Designing a minibinder against an MJ1316 domain

How can a small helical protein cover a surface where hydrophobic side chains lie among opposite charges and exposed backbone? Burying nonpolar groups is generally favorable, but polar groups that lose their water need new partners. The target posing this problem is an MJ1316 RNA cyclic group end recognition domain-containing protein from Methanomicrobiales. Every structure here is modelled, and every verdict on binding comes from calculation rather than measurement.

Target sequence: MRTSQALLLRYRHDPSFEFSRVLVTYVDRGAPGDLSSVGGGEIVRLGPGFFDVLREERAVTVPYHRIRRISYDGVVVWEKE

Starting minibinder, 79 residues: DYARQVFENLKEFFEMVAEEFSDEDKERLEQKIRQIQSLLEQGKEAEAKAILQQFFEELFSAVMKIAEYEDEEDEEENQ

The binder lays helices 1 and 3 against a target helix and its neighboring loops. Target residues are always marked as such, and all others belong to the binder. Each design is made from the best one so far, the baseline, and compared with it.

The first design combines A3->L in helix 1 with F56->K in helix 3. A3 has no steady target contact, while F56 rests against target H13 and D14. Predicted affinity rises, and both mutations enter the baseline. L3 stays out of contact, but K56 forms a salt bridge with target D14, touches target P15 and hydrogen-bonds to target S16. An amine probably suits this carboxylate better than a phenyl ring does, although the mutations are not tested separately.

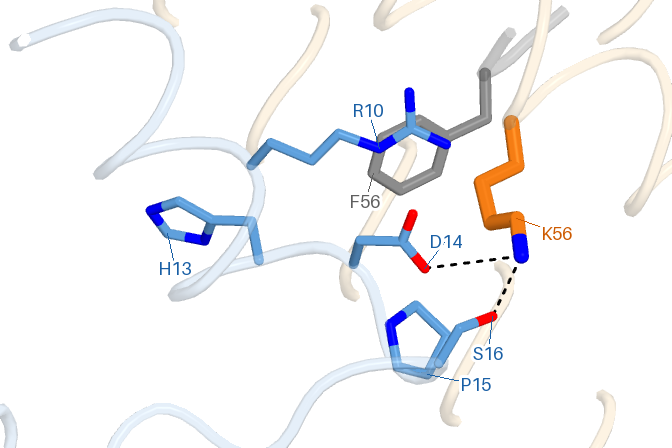
F56->K near target H13, D14, P15 and S16, with the old side chain gray, the new one orange and target residues blue. Each close-up shows one of several predicted models, with close polar atoms joined by dashes; the discussion ignores those that don't recur across predictions.

Next comes A67->F, at a helix 3 alanine lying against target M1 and T3. The calculation strongly disfavors it. No reliable binding pose emerges, suggesting that the ring cannot fit where the methyl group sits.

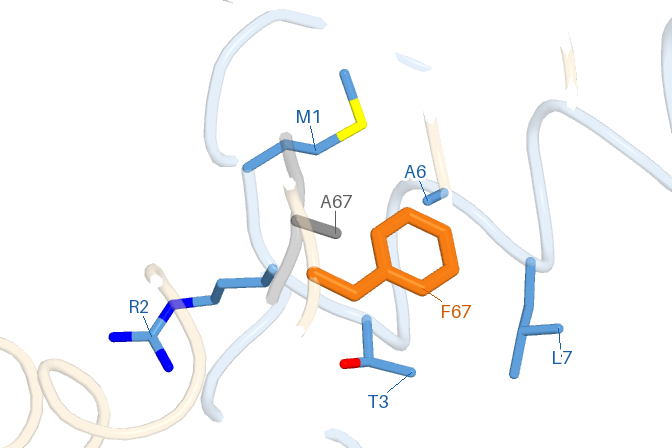
A67->F beside target M1, T3 and A6.

M64->S, E68->R and D71->S change helix 3 together. M64 contacts target A6 and L7, E68 grazes target T3, and D71 hydrogen-bonds to that threonine. This design is a poorer predicted binder and is dropped. The binder shifts, with R68 making a backbone-to-backbone hydrogen bond to target M1. Neither serine holds a contact, so they may be too short to replace the lost packing and hydrogen bond.

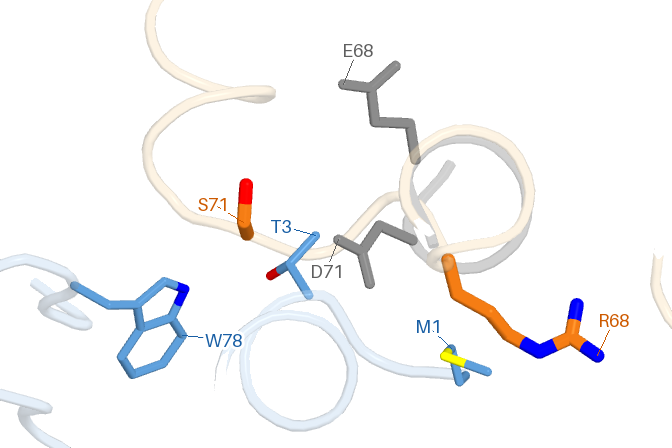
E68->R and D71->S near target M1 and T3, with the old binder overlaid on the new pose.

F60->A is paired with A67->V. In helix 3, F60 lies against target R10, H13 and D14, and A67 against target M1 and T3. Predicted affinity falls sharply. The binder cannot be placed with confidence, which could reflect loss of the ring, crowding by valine, or both.

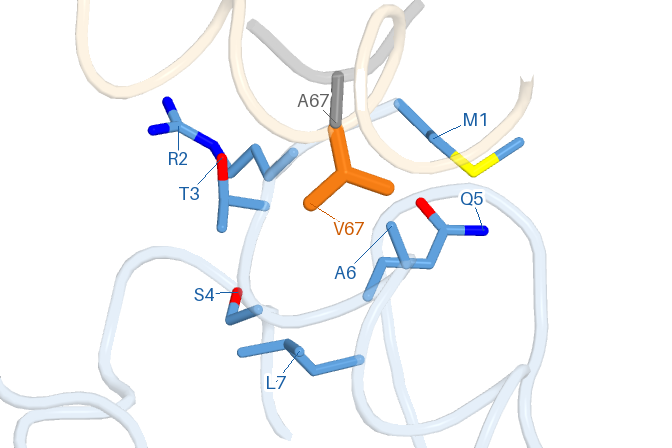
A67->V near target M1, T3 and A6, with the variant overlaid on the earlier pose.

In helix 1, F13->A removes a ring that contacts target L9 and H13. The mutation is predicted to improve binding and joins the baseline. Alanine touches the same residues, while M16 settles against target L9 and L46, and E20 hydrogen-bonds to the backbone of target M1. Although K56 and F60 lose some packing, the smaller side chain may let helix 1 seat more comfortably.

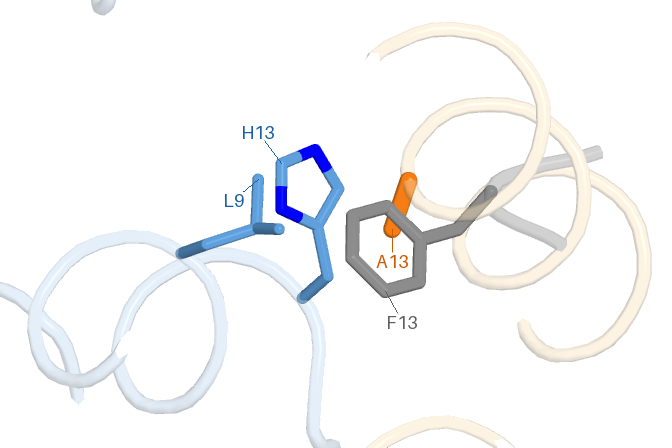
F13->A beside target L9 and H13.

The next design carries K56->A and E68->T. K56 pairs with target D14 and hydrogen-bonds to target S16, whereas E68 only brushes target T3. The pair is expected to reduce affinity and is not kept. Neither replacement makes steady contact. Losing the lysine's polar interactions is a plausible cause, though E68->T may contribute.

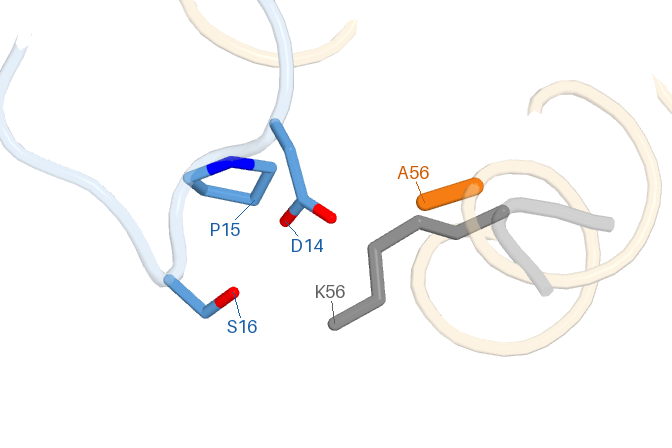
K56->A beside target D14, P15 and S16.

A13->L enlarges the side chain facing target L9 and H13, while E70->D shortens a helix 3 residue that touches target M1 and hydrogen-bonds to its backbone. The calculation disfavors this design. Both positions retain their contacts, but M16 leaves target L9 and L46, and K56 loses its bond to target S16. Bulk at position 13 may again hinder helix 1, although the shorter acid could also matter.

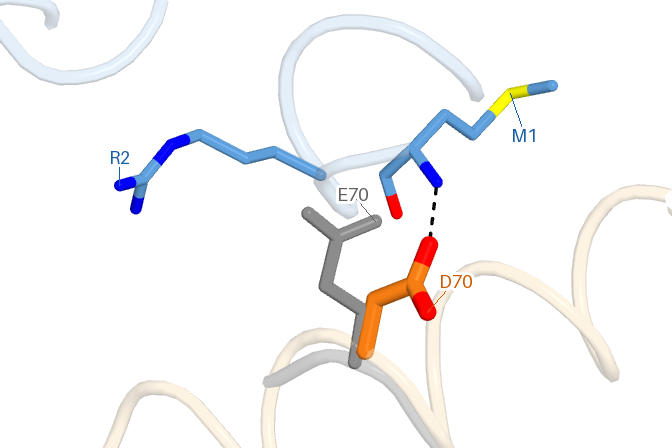
E70->D beside target M1 and R2.

F60->E substitutes a carboxylate for the ring lying across target L9, R10 and D14. The result is a far poorer predicted binder, with no dependable pose. Glutamate could in principle pair with target R10, but that apparently cannot replace the ring's broad nonpolar face, and target D14 may repel it.

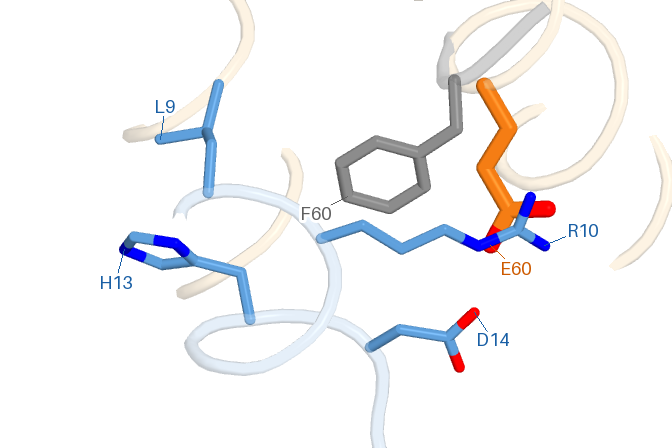
F60->E near target L9, R10, H13 and D14, with the variant overlaid on the earlier pose.

L10->I comes with F60->M. L10, in helix 1, scarcely reaches target H13, and F60 covers target L9, R10 and D14. Together they are predicted to impair binding severely, and no convincing complex forms in the model. A flexible hydrophobic chain may be no substitute for a flat ring, though isoleucine could also disturb helix 1.

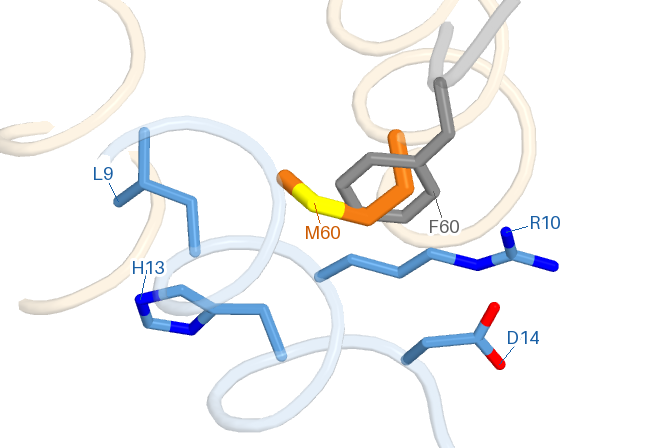
F60->M beside target L9, R10, H13 and D14.

A67->D places a charge where alanine touches target T3. Predicted affinity falls, so alanine stays. The backbone of D67 hydrogen-bonds to that of target M1, but E20 and E70 lose their own bonds there, and V63 parts from that methionine. Accommodating aspartate seems to disrupt the grip on the target's N-terminus.

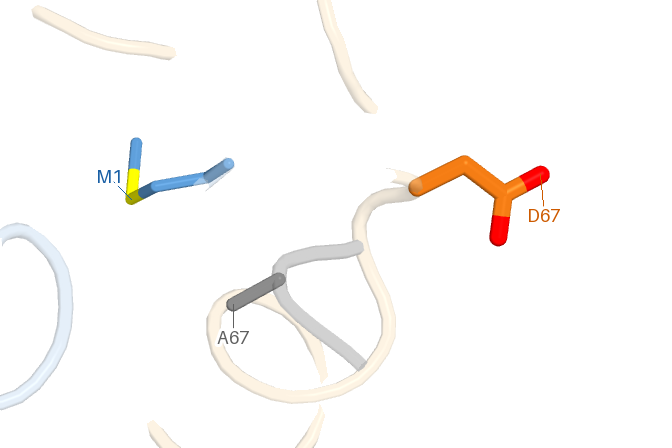
A67->D near target M1, with the old binder overlaid on the new pose.

Another design combines N9->H, F60->Y and A67->F. N9, in helix 1, grazes target H13; F60 contacts target L9, R10 and D14; and A67 meets target T3. The combination is strongly disfavored by the calculation and yields no trustworthy pose. Since A67->F does this alone, we learn little about its companions.

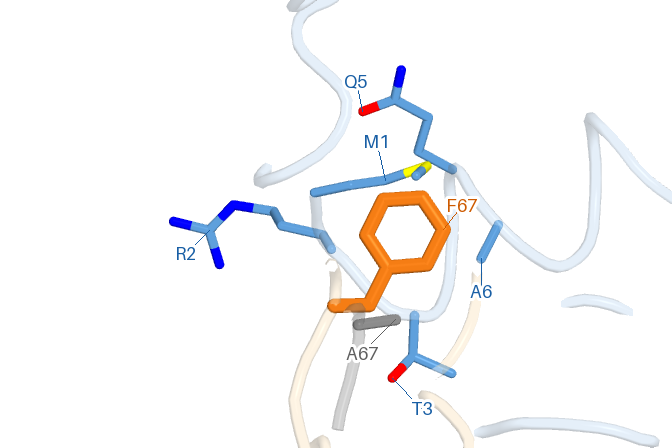
A67->F near target M1, T3 and A6, with the variant overlaid on the earlier pose.

Now F60->Y accompanies E12->A. The ring sits on target L9, R10 and D14, while E12 in helix 1 lightly touches target H13. This pair is expected to reduce affinity greatly, and the binder's placement becomes uncertain. Tyrosine's hydroxyl may lack room or a partner, but an effect of E12->A cannot be excluded.

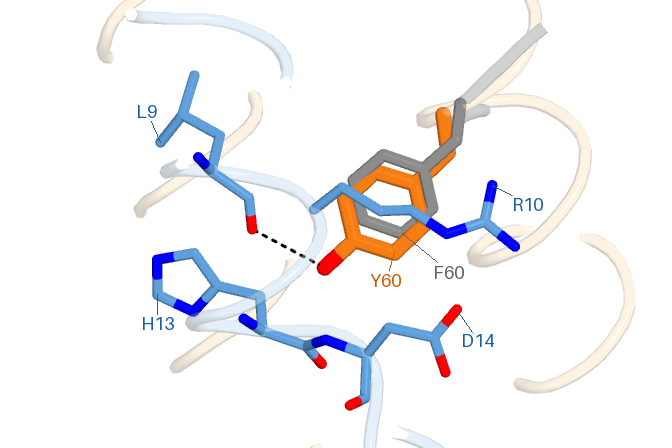
F60->Y beside target L9, R10, H13 and D14.

N9->S and V63->I alter both contacting helices. N9 skims target H13, and V63 in helix 3 contacts target M1, A6 and L9. The design is a better predicted binder and becomes the baseline. S9 hydrogen-bonds to target H13 through both backbone and side chain, and E12 now rests against that histidine. I63 keeps target M1 and A6, while K56 loses its bond to target S16. The gain may come from the new hydrogen bonds, a snugger isoleucine, or both.

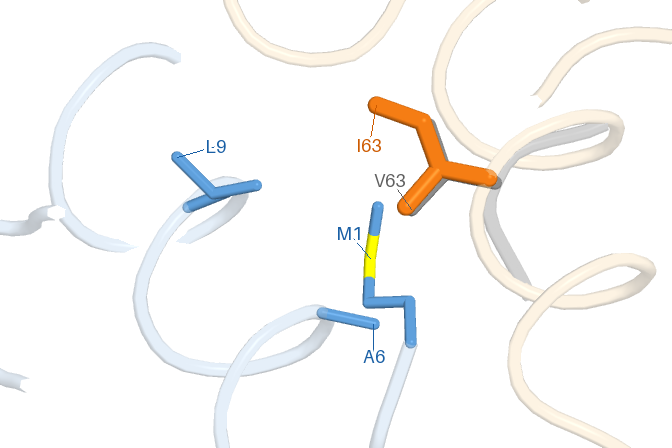
V63->I beside target M1, A6 and L9.

M16->L, M64->F and I66->A arrive together. M16 contacts target L9 and L46, while in helix 3 M64 touches target A6 and I66 touches target M1. The calculation favors this design, and all three mutations carry forward. L16 lies against target G47 and P48, F64 spreads over target A6, L7 and R10, and A66 hardly reaches target M1. A67 moves from target T3 to target M1. Better nonpolar packing is a likely explanation, but no single mutation can be credited.

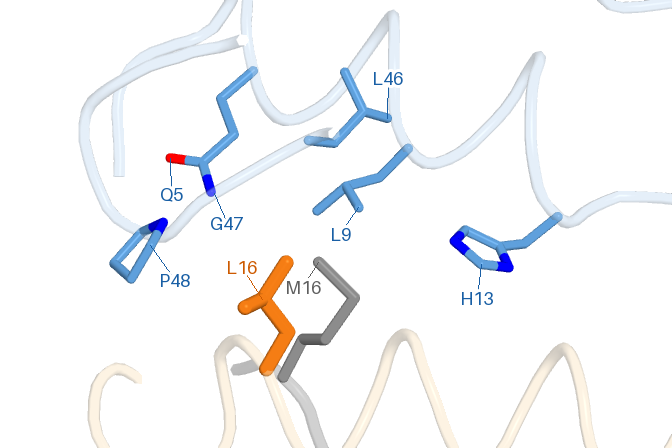
M16->L beside target L9, L46, G47 and P48.

E73->R reverses a charge on helix 3 that has no steady target partner. Predicted affinity is essentially unchanged, and the baseline stands. Arginine finds no partner either, which probably explains the indifference.

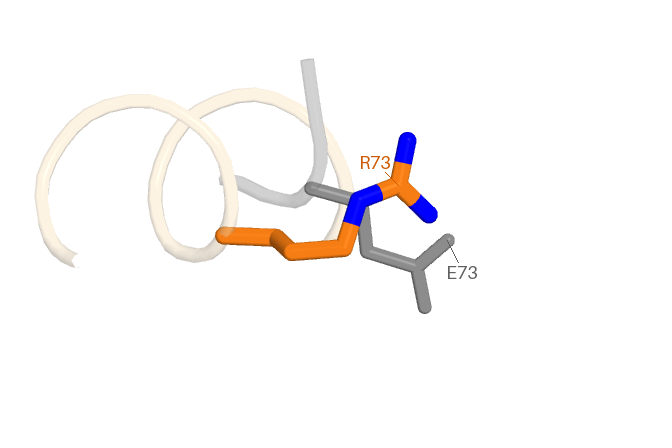
E73->R, with no target residue close enough to draw.

L16->Q and A67->E introduce polar groups where leucine contacts target G47 and P48 and alanine contacts target M1. They are predicted to impair binding and are discarded. Q16 hydrogen-bonds to the backbone of target L46. E67 touches target A6 and bonds to target T3, while D71 loses its bond to that threonine. The new bonds may not repay the cost of stripping water from these groups.

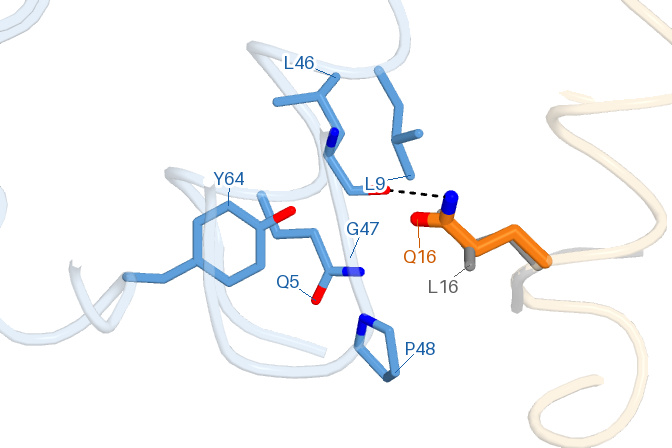
L16->Q beside target L9, L46, G47 and P48.

N78->K changes a residue at the end of helix 3 with no lasting target contact. The calculation shows no clear preference, so N78 stays. Lysine also makes no steady contact, presumably remaining in solvent.

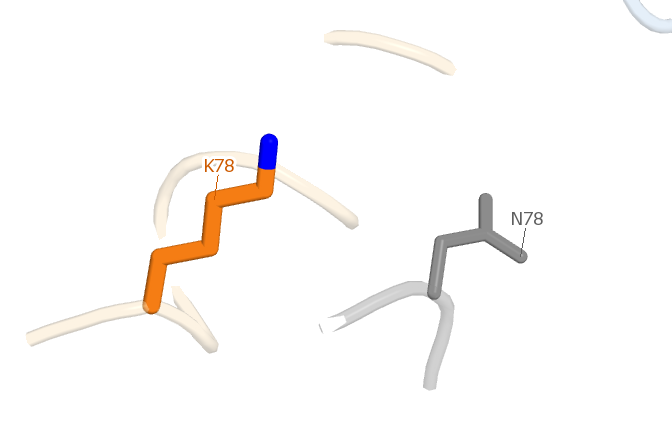
N78->K, with the old binder overlaid on the new pose and no target residue close enough to draw.

The best design overall carries A3->L, N9->S, F13->A, M16->L, F56->K, V63->I, M64->F and I66->A. It is a far better predicted binder than the start, and its interface is modelled with confidence.

Final sequence: DYLRQVFESLKEAFELVAEEFSDEDKERLEQKIRQIQSLLEQGKEAEAKAILQQFKEELFSAIFKAAEYEDEEDEEENQ

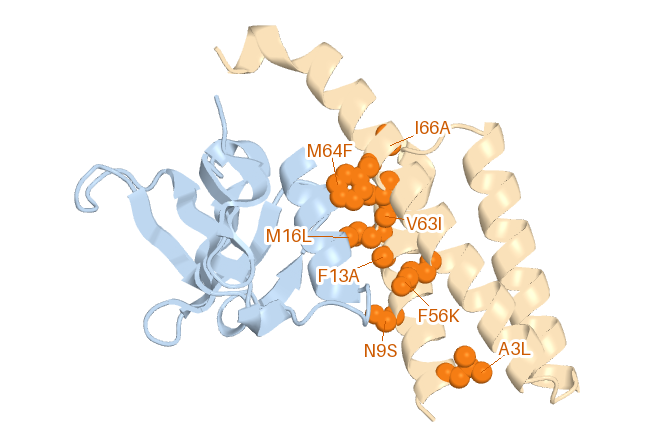
The final complex, with the target pale blue, the binder pale orange and side chains that differ from the start as orange spheres.

Against this target, the predictions favor a nonpolar center with polar partners at its edges. Phenylalanine at 60 covers target L9, R10, H13 and D14, supported by isoleucine at 63, phenylalanine at 64 and leucine at 16. Alanine is preferred at 13 and 67, where space appears limited. At one edge, the favored designs offer lysine at 56 to target D14, glutamate at 57 to target R10 and serine at 9 to target H13. At the other, E20 and E70 hold the backbone of target M1, and D71 bonds to target T3.

Only the preferences at 13, 60 and 67 are backed by single mutations; the others are inferred from combinations and modelled contacts. The predictions argue against replacing F60, adding bulk at 13, putting a large or acidic residue at 67, or trading established packing for new hydrogen bonds. Charge changes away from the interface, at 73 and 78, are expected to do little.